Client: The target is a JAB domain-containing protein: MEKMIKYRQLSSNDNEAGGILIGRILIESSDYIIDDITVPMKNDICRRTRFIRSSKEHQEYFNEKWEESEGRCFYLGEWHTHPEDIPYPSFIDFNDWERIVHQGHESNDMFFIIVGIKKIHVWHKRANSKQSTLLS
The starting minibinder is: NKQEEINKKLFERLKELILFLKNLAIERAETSDKEKIKELRKEFEEKSKELNKIVYKLMKSGALTFEHPGSIQKILVPFARRVQN

Computed backbone of the complex, before any changes:
Amino acid sequence: MEKMIKYRQLSSNDNEAGGILIGRILIESSDYIIDDITVPMKNDICRRTRFIRSSKEHQEYFNEKWEESEGRCFYLGEWHTHPEDIPYPSFIDFNDWERIVHQGHESNDMFFIIVGIKKIHVWHKRANSKQSTLLS
Amino acid sequence: NKQEEINKKLFERLKELILFLKNLAIERAETSDKEKIKELRKEFEEKSKELNKIVYKLMKSGALTFEHPGSIQKILVPFARRVQN
């Protein structure tokens, strides 16, 4: 959370930022814990209304976390910023989330965080559902 | 090429390990013998460690992305829960 707040689009010159969510799945309850995130990296495309994550640097970061945790960390979703105070996903965001969640198993589910200027919204999406659920 | 042959063998072993872990969970559900349960938990741990190393190698070579471990975990978490309980 604190890392994402640094990238808020507080002025007209601030570009959209984003990254991936990394965390754990608790075996006993199947609850998710988001422990870490990636942030914008060298080859990412950052524009006022667009963030396109390069896969290489974020994959290398994930590889290091996978080894450090001995395979106990997981890709849980993605985050990005919006320039409005209270963020709401665009049609493009919903389409991206649909694509991302279907890259995995048909029982896959993912979390998506949108960081506005004043509020952060957390969304949950399952591969077997067209609906995205606001959790925050 | 040599890396493709290595990756093919790693994928074959990955499939074997997933099936093996699934079968350990089935065996756990079929027994209440405390010593057998202890053996199943140990073997699950050992095979899970091997699986995690294979996933790492495949990610380093570019044959898997971080999306794949999430899919594998979704399959394996119920098995792990079964073996622990």
Where do they meet?

Consultant: The binder's second and third helices cover a patch that includes the target's helical F62 and W66 and its strand residues I20, I25, F74 and Y75. All structures and outcomes here are computed predictions, with no experimental check.

Client: Binder E67, in helix 3, rests on target Y75. Is E67K a gain, a loss or neutral for binding?

Consultant: A large predicted loss. No reliable complex emerges, so there are no contacts to explain it. The starting sequence remains the working design.

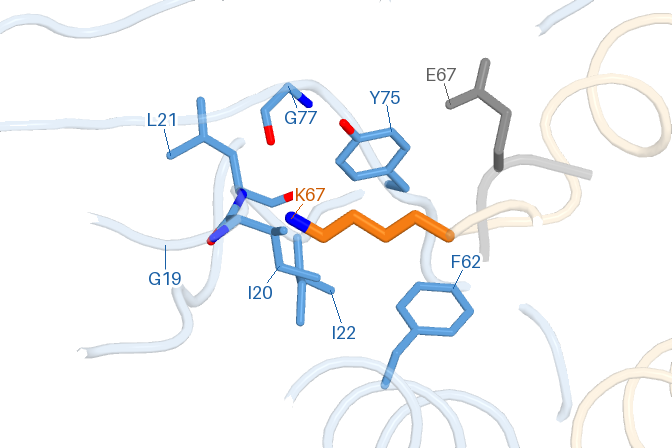
E67K overlaid on the earlier pose near target I20, F62 and Y75, with old side chains gray, new ones orange and target residues blue. Here and below, any dashes link polar atoms that lie close in one sampled model; a bond that most other predictions lack is treated as absent in the text.

Client: In helix 3, binder H68 has no lasting contact and G70 grazes target F74. How would H68Q+G70S change the interaction?

Consultant: It is predicted to strengthen it, and both enter the working design. Q68 still has no steady partner, while S70 packs against target F74 and Y75 and hydrogen-bonds to the Y75 backbone. That suggests a small hydroxyl suits this strand, though neither replacement is isolated.

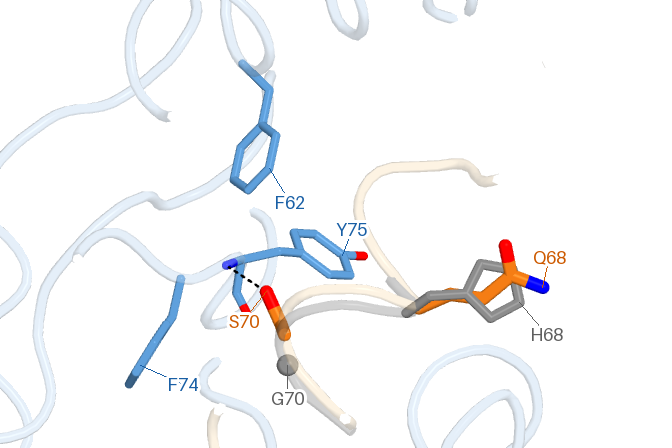
H68Q+G70S with target F62, F74 and Y75.

Client: Binder Q73 now lies against target W66 and F74. What would you anticipate from Q73N?

Consultant: Essentially no predicted change, so Q73 stays. The shorter amide keeps both contacts and hydrogen-bonds to the target's G71 backbone, apparently without net benefit.

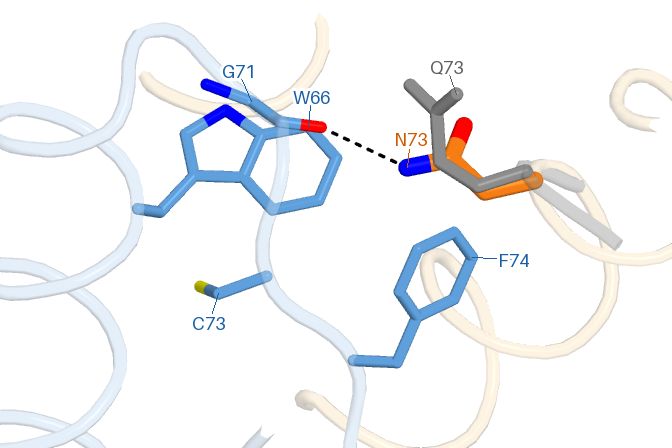
Q73N with target W66, G71 and F74.

Client: Binder Y56, in helix 2, packs against target N63, W66 and E67, hydrogen-bonding to the last. What does Y56P do to recognition?

Consultant: Predicted recognition suffers badly, with no dependable binding position. Proline removes the ring and hydroxyl and probably distorts the helix too.

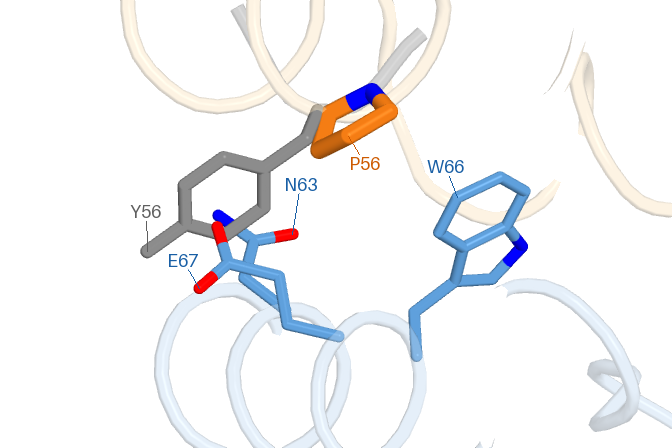
Y56P with target N63, W66 and E67.

Client: Binder M59 contacts target F62, N63 and W66, and binder Q73 contacts target W66 and F74. Would M59A+Q73M tighten or loosen the grip?

Consultant: Loosen it sharply, by prediction, leaving no credible complex. Alanine may leave a gap beside the aromatic rings, but M73 could share the blame.

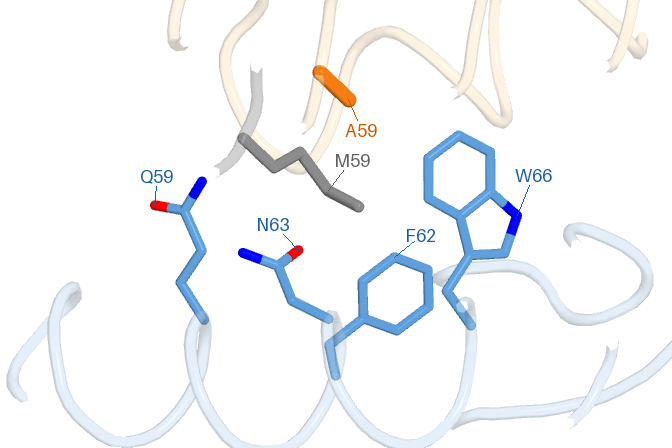
M59A with target Q59, F62, N63 and W66.

Client: The binder's loop residue T65 just brushes target Q59. Is binding lower or higher after T65S?

Consultant: Neither; predicted binding is essentially the same, and T65 stays. Serine makes the same glancing contact, so the methyl group seems dispensable.

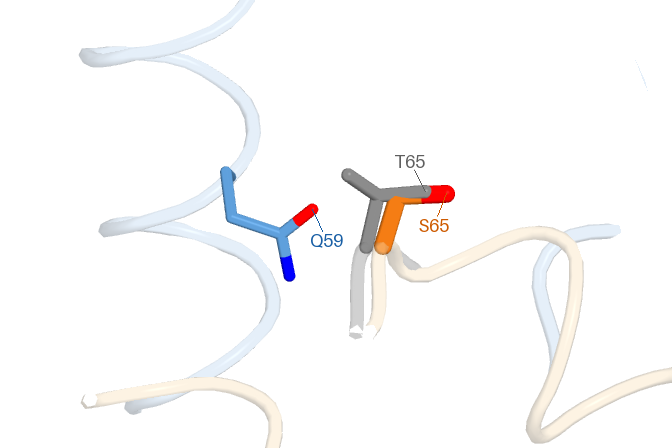
T65S with target Q59.

Client: Binder R81, in helix 3, packs on target I27 and hydrogen-bonds to its backbone and to target S30. How would you label R81D?

Consultant: A predicted loss. Aspartate still touches I27 but makes neither hydrogen bond, presumably lacking arginine's reach and donor groups.

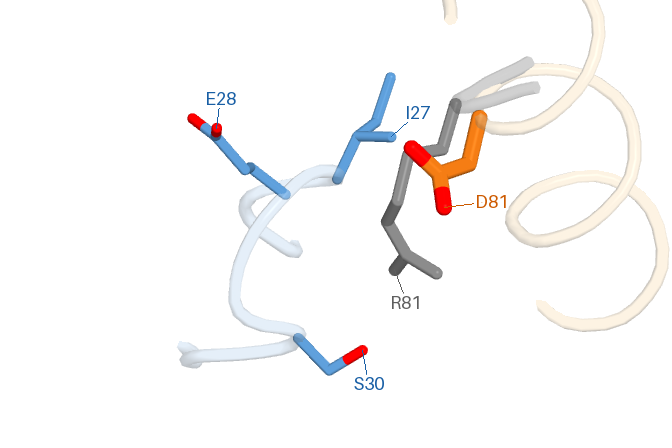
R81D with target I27, E28 and S30.

Client: Binder F66 nestles among target I20, R53, H58, Q59, F62 and Y75, with a backbone hydrogen bond to Q59. Binder A80 skims target I27. How would F66H+A80D affect the interaction?

Consultant: It is expected to weaken it greatly, and no convincing complex forms. Both put polar groups beside hydrophobic target residues, so either could be responsible.

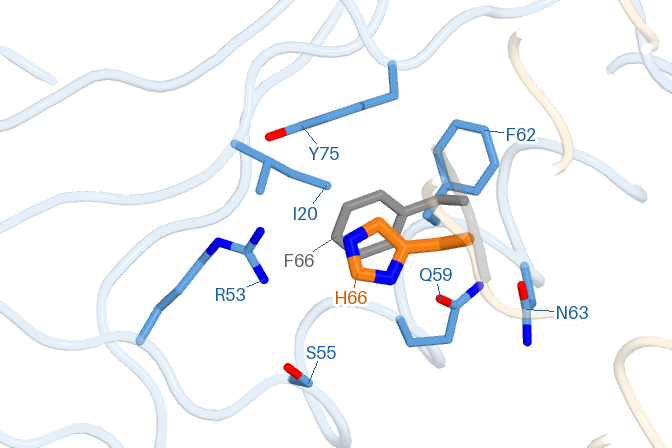
F66H with target I20, R53, F62 and Y75.

Client: Binder N52, in helix 2, touches target W66, E70 and G71, with a backbone hydrogen bond to W66 and another bond to the E70 backbone. What if I pair it with that pocket phenylalanine in N52D+F66E?

Consultant: A steep predicted decline, without a settled binding position. Burying a carboxylate in the pocket is plausibly costly, though D52 near target E70 may also hurt.

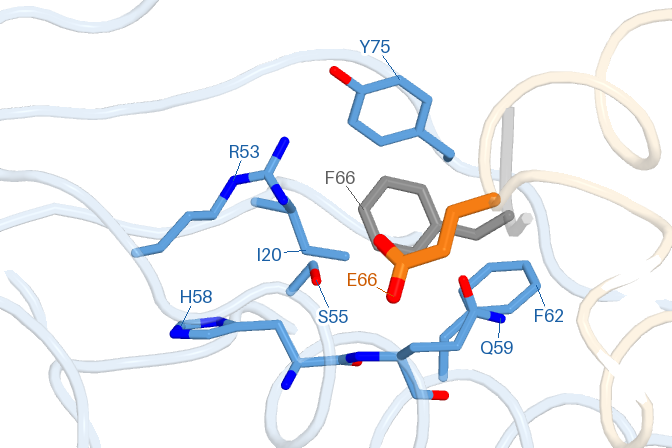
F66E overlaid on the earlier pose among target I20, R53, F62 and Y75.

Client: Can you help me understand how F66L, in that same binder position, affects recognition?

Consultant: Recognition suffers in the prediction. Leucine keeps target I20, Q59, F62 and Y75 but loses R53 and H58. A new hydrogen bond from binder S71 to the target's H105 backbone doesn't compensate. Leucine probably underfills the pocket.

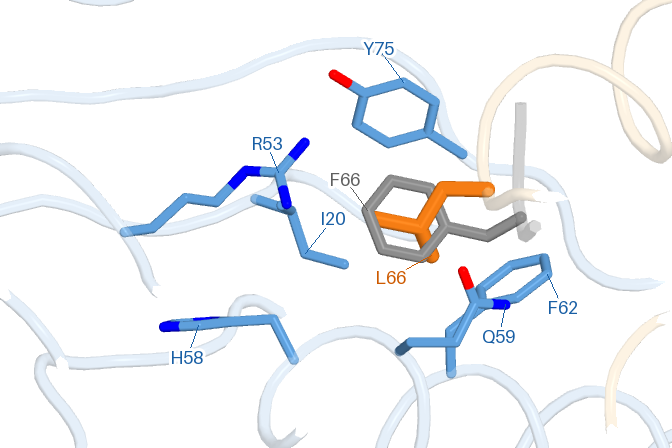
F66L with target I20, R53, H58, F62 and Y75.

Client: With binder F66 in its pocket and binder E67 on target Y75, would F66Y+E67K tighten or loosen the grip?

Consultant: Likely neither, by prediction, so neither is kept. Y66 retains most of the packing and hydrogen-bonds to target R53. K67 touches target Y75 and hydrogen-bonds to Q103, despite the like charges of target R53 and R99 nearby. Since E67K alone fares so poorly, tyrosine seems to offset it.

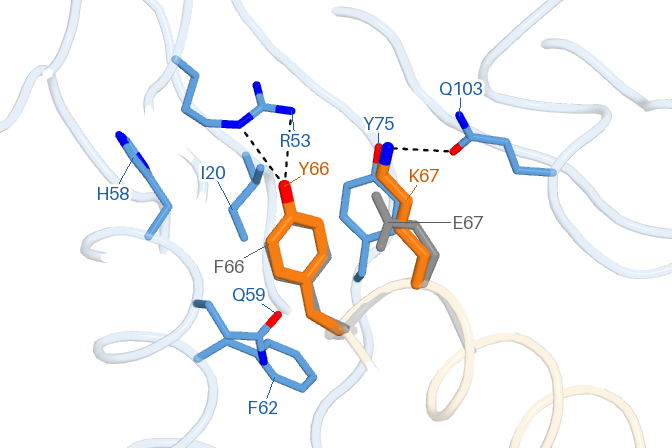
F66Y+E67K with target R53, F62, Y75 and Q103.

Client: Binder K60 makes only slight contact with target N63. Is binding lower or higher after K60Y?

Consultant: Lower, as modelled. Tyrosine hardly reaches N63 either, and binder S71 gains a hydrogen bond to the target's H105 backbone. These contacts don't explain the drop.

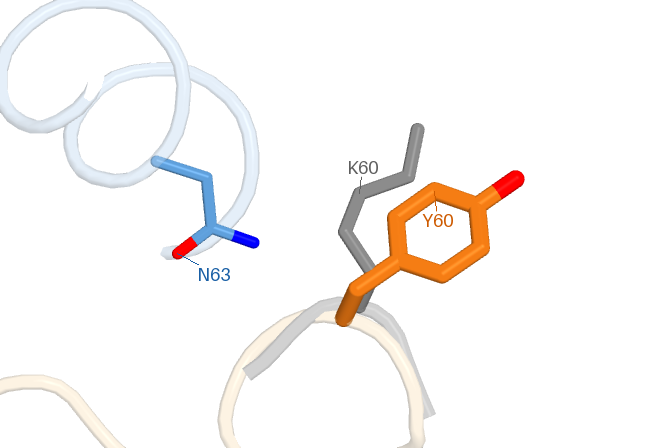
K60Y with target N63.

Client: Binder S71 grazes the target's loop at G104 and H105. Is S71G a gain, a loss or neutral?

Consultant: Neutral in the prediction, and S71 stays. Glycine has no steady contact, suggesting that light touch contributes little.

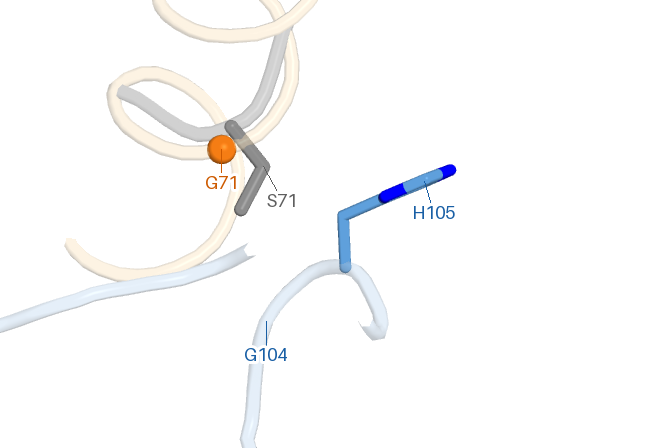
S71G with target G104 and H105.

Client: Binder N52 still sits against target W66, E70 and G71. How would N52S change the interaction?

Consultant: It is predicted to strengthen it, so S52 joins the working design. Serine keeps the packing and backbone hydrogen bond with W66 but gives up E70 and G71. A smaller residue may fit more easily, though the contacts alone don't show why.

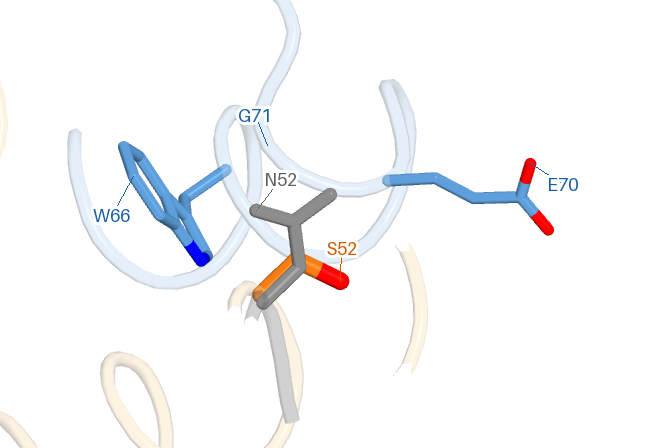
N52S with target W66, E70 and G71.

Client: Binder S52 rests on target W66, and binder E67 now touches target Y75 and Q103. What would you anticipate from S52N+E67I?

Consultant: A severe predicted decline, with no trustworthy complex. The previous working design accommodates N52, which points to I67. A branched hydrophobic side chain may suit this partly polar spot poorly.

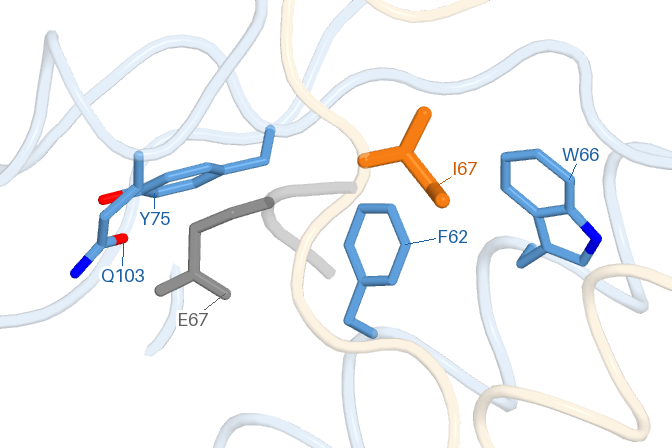
E67I overlaid on the earlier pose near target F62, W66, Y75 and Q103.

Client: Binder P69, in helix 3, packs against target W66. What does P69G do to recognition?

Consultant: Predicted recognition improves, and G69 enters the working design. Glycine scarcely touches W66, but binder S52 gains a hydrogen bond to the target's E70 backbone, and binder V77 reaches target F74. Binder M59 loses target N63, binder E67 loses target Q103, and binder K74 loses its salt bridge to target D109. Removing the rigid ring perhaps lets the helix settle differently.

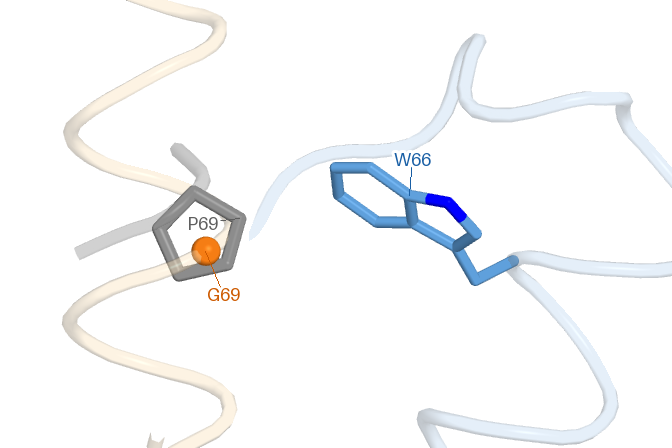
P69G with target W66.

Client: Binder T65 still only brushes target Q59. Would T65V tighten or loosen the grip?

Consultant: Loosen it greatly, by prediction; no reliable complex remains. That faint contact doesn't explain it. Since serine is tolerated, the hydroxyl may matter, perhaps by capping the start of helix 3.

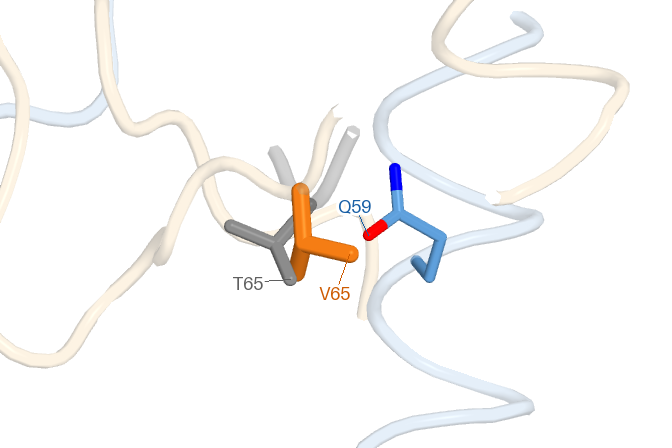
T65V overlaid on the earlier pose beside target Q59.

Client: Which design is best overall?

Consultant: The one carrying N52S+H68Q+P69G+G70S, predicted to bind far better than the start, with a confidently modelled interface: NKQEEINKKLFERLKELILFLKNLAIERAETSDKEKIKELRKEFEEKSKELSKIVYKLMKSGALTFEQGSSIQKILVPFARRVQN

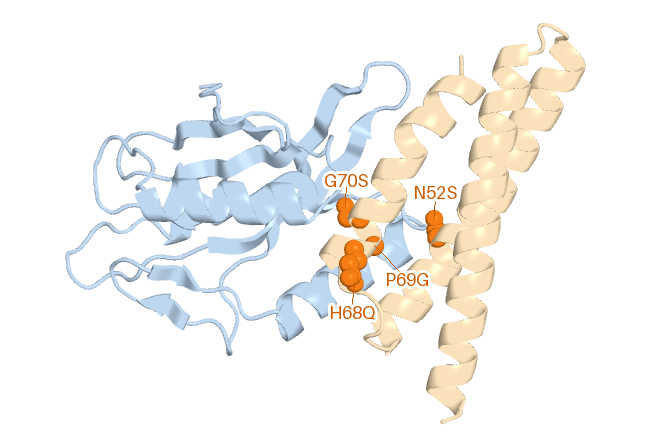
The whole final complex, with the target pale blue, the binder pale orange and side chains that differ from the start as orange spheres.

Client: What does this target want from a binder?

Consultant: The predictions favor an aromatic ring at binder position 66, in the pocket lined by target I20, F62 and Y75, and binder V55, Y56 and M59 covering target W66. They favor small residues at binder 52 and 69, and serine at 70, adopted alongside Q68, to bond with the target's strand backbone. Binder R81 supplies long-reaching hydrogen bonds to target I27 and S30, position 65 appears to need a hydroxyl, and E67 ends up in a salt bridge with target R53.

In the binder, they argue against proline at 56, tyrosine at 60, valine at 65, leucine at 66, isoleucine or an unaccompanied lysine at 67, and aspartate at 81. Alanine at 59 and histidine or glutamate at 66 also look risky, though each appears only with a second replacement.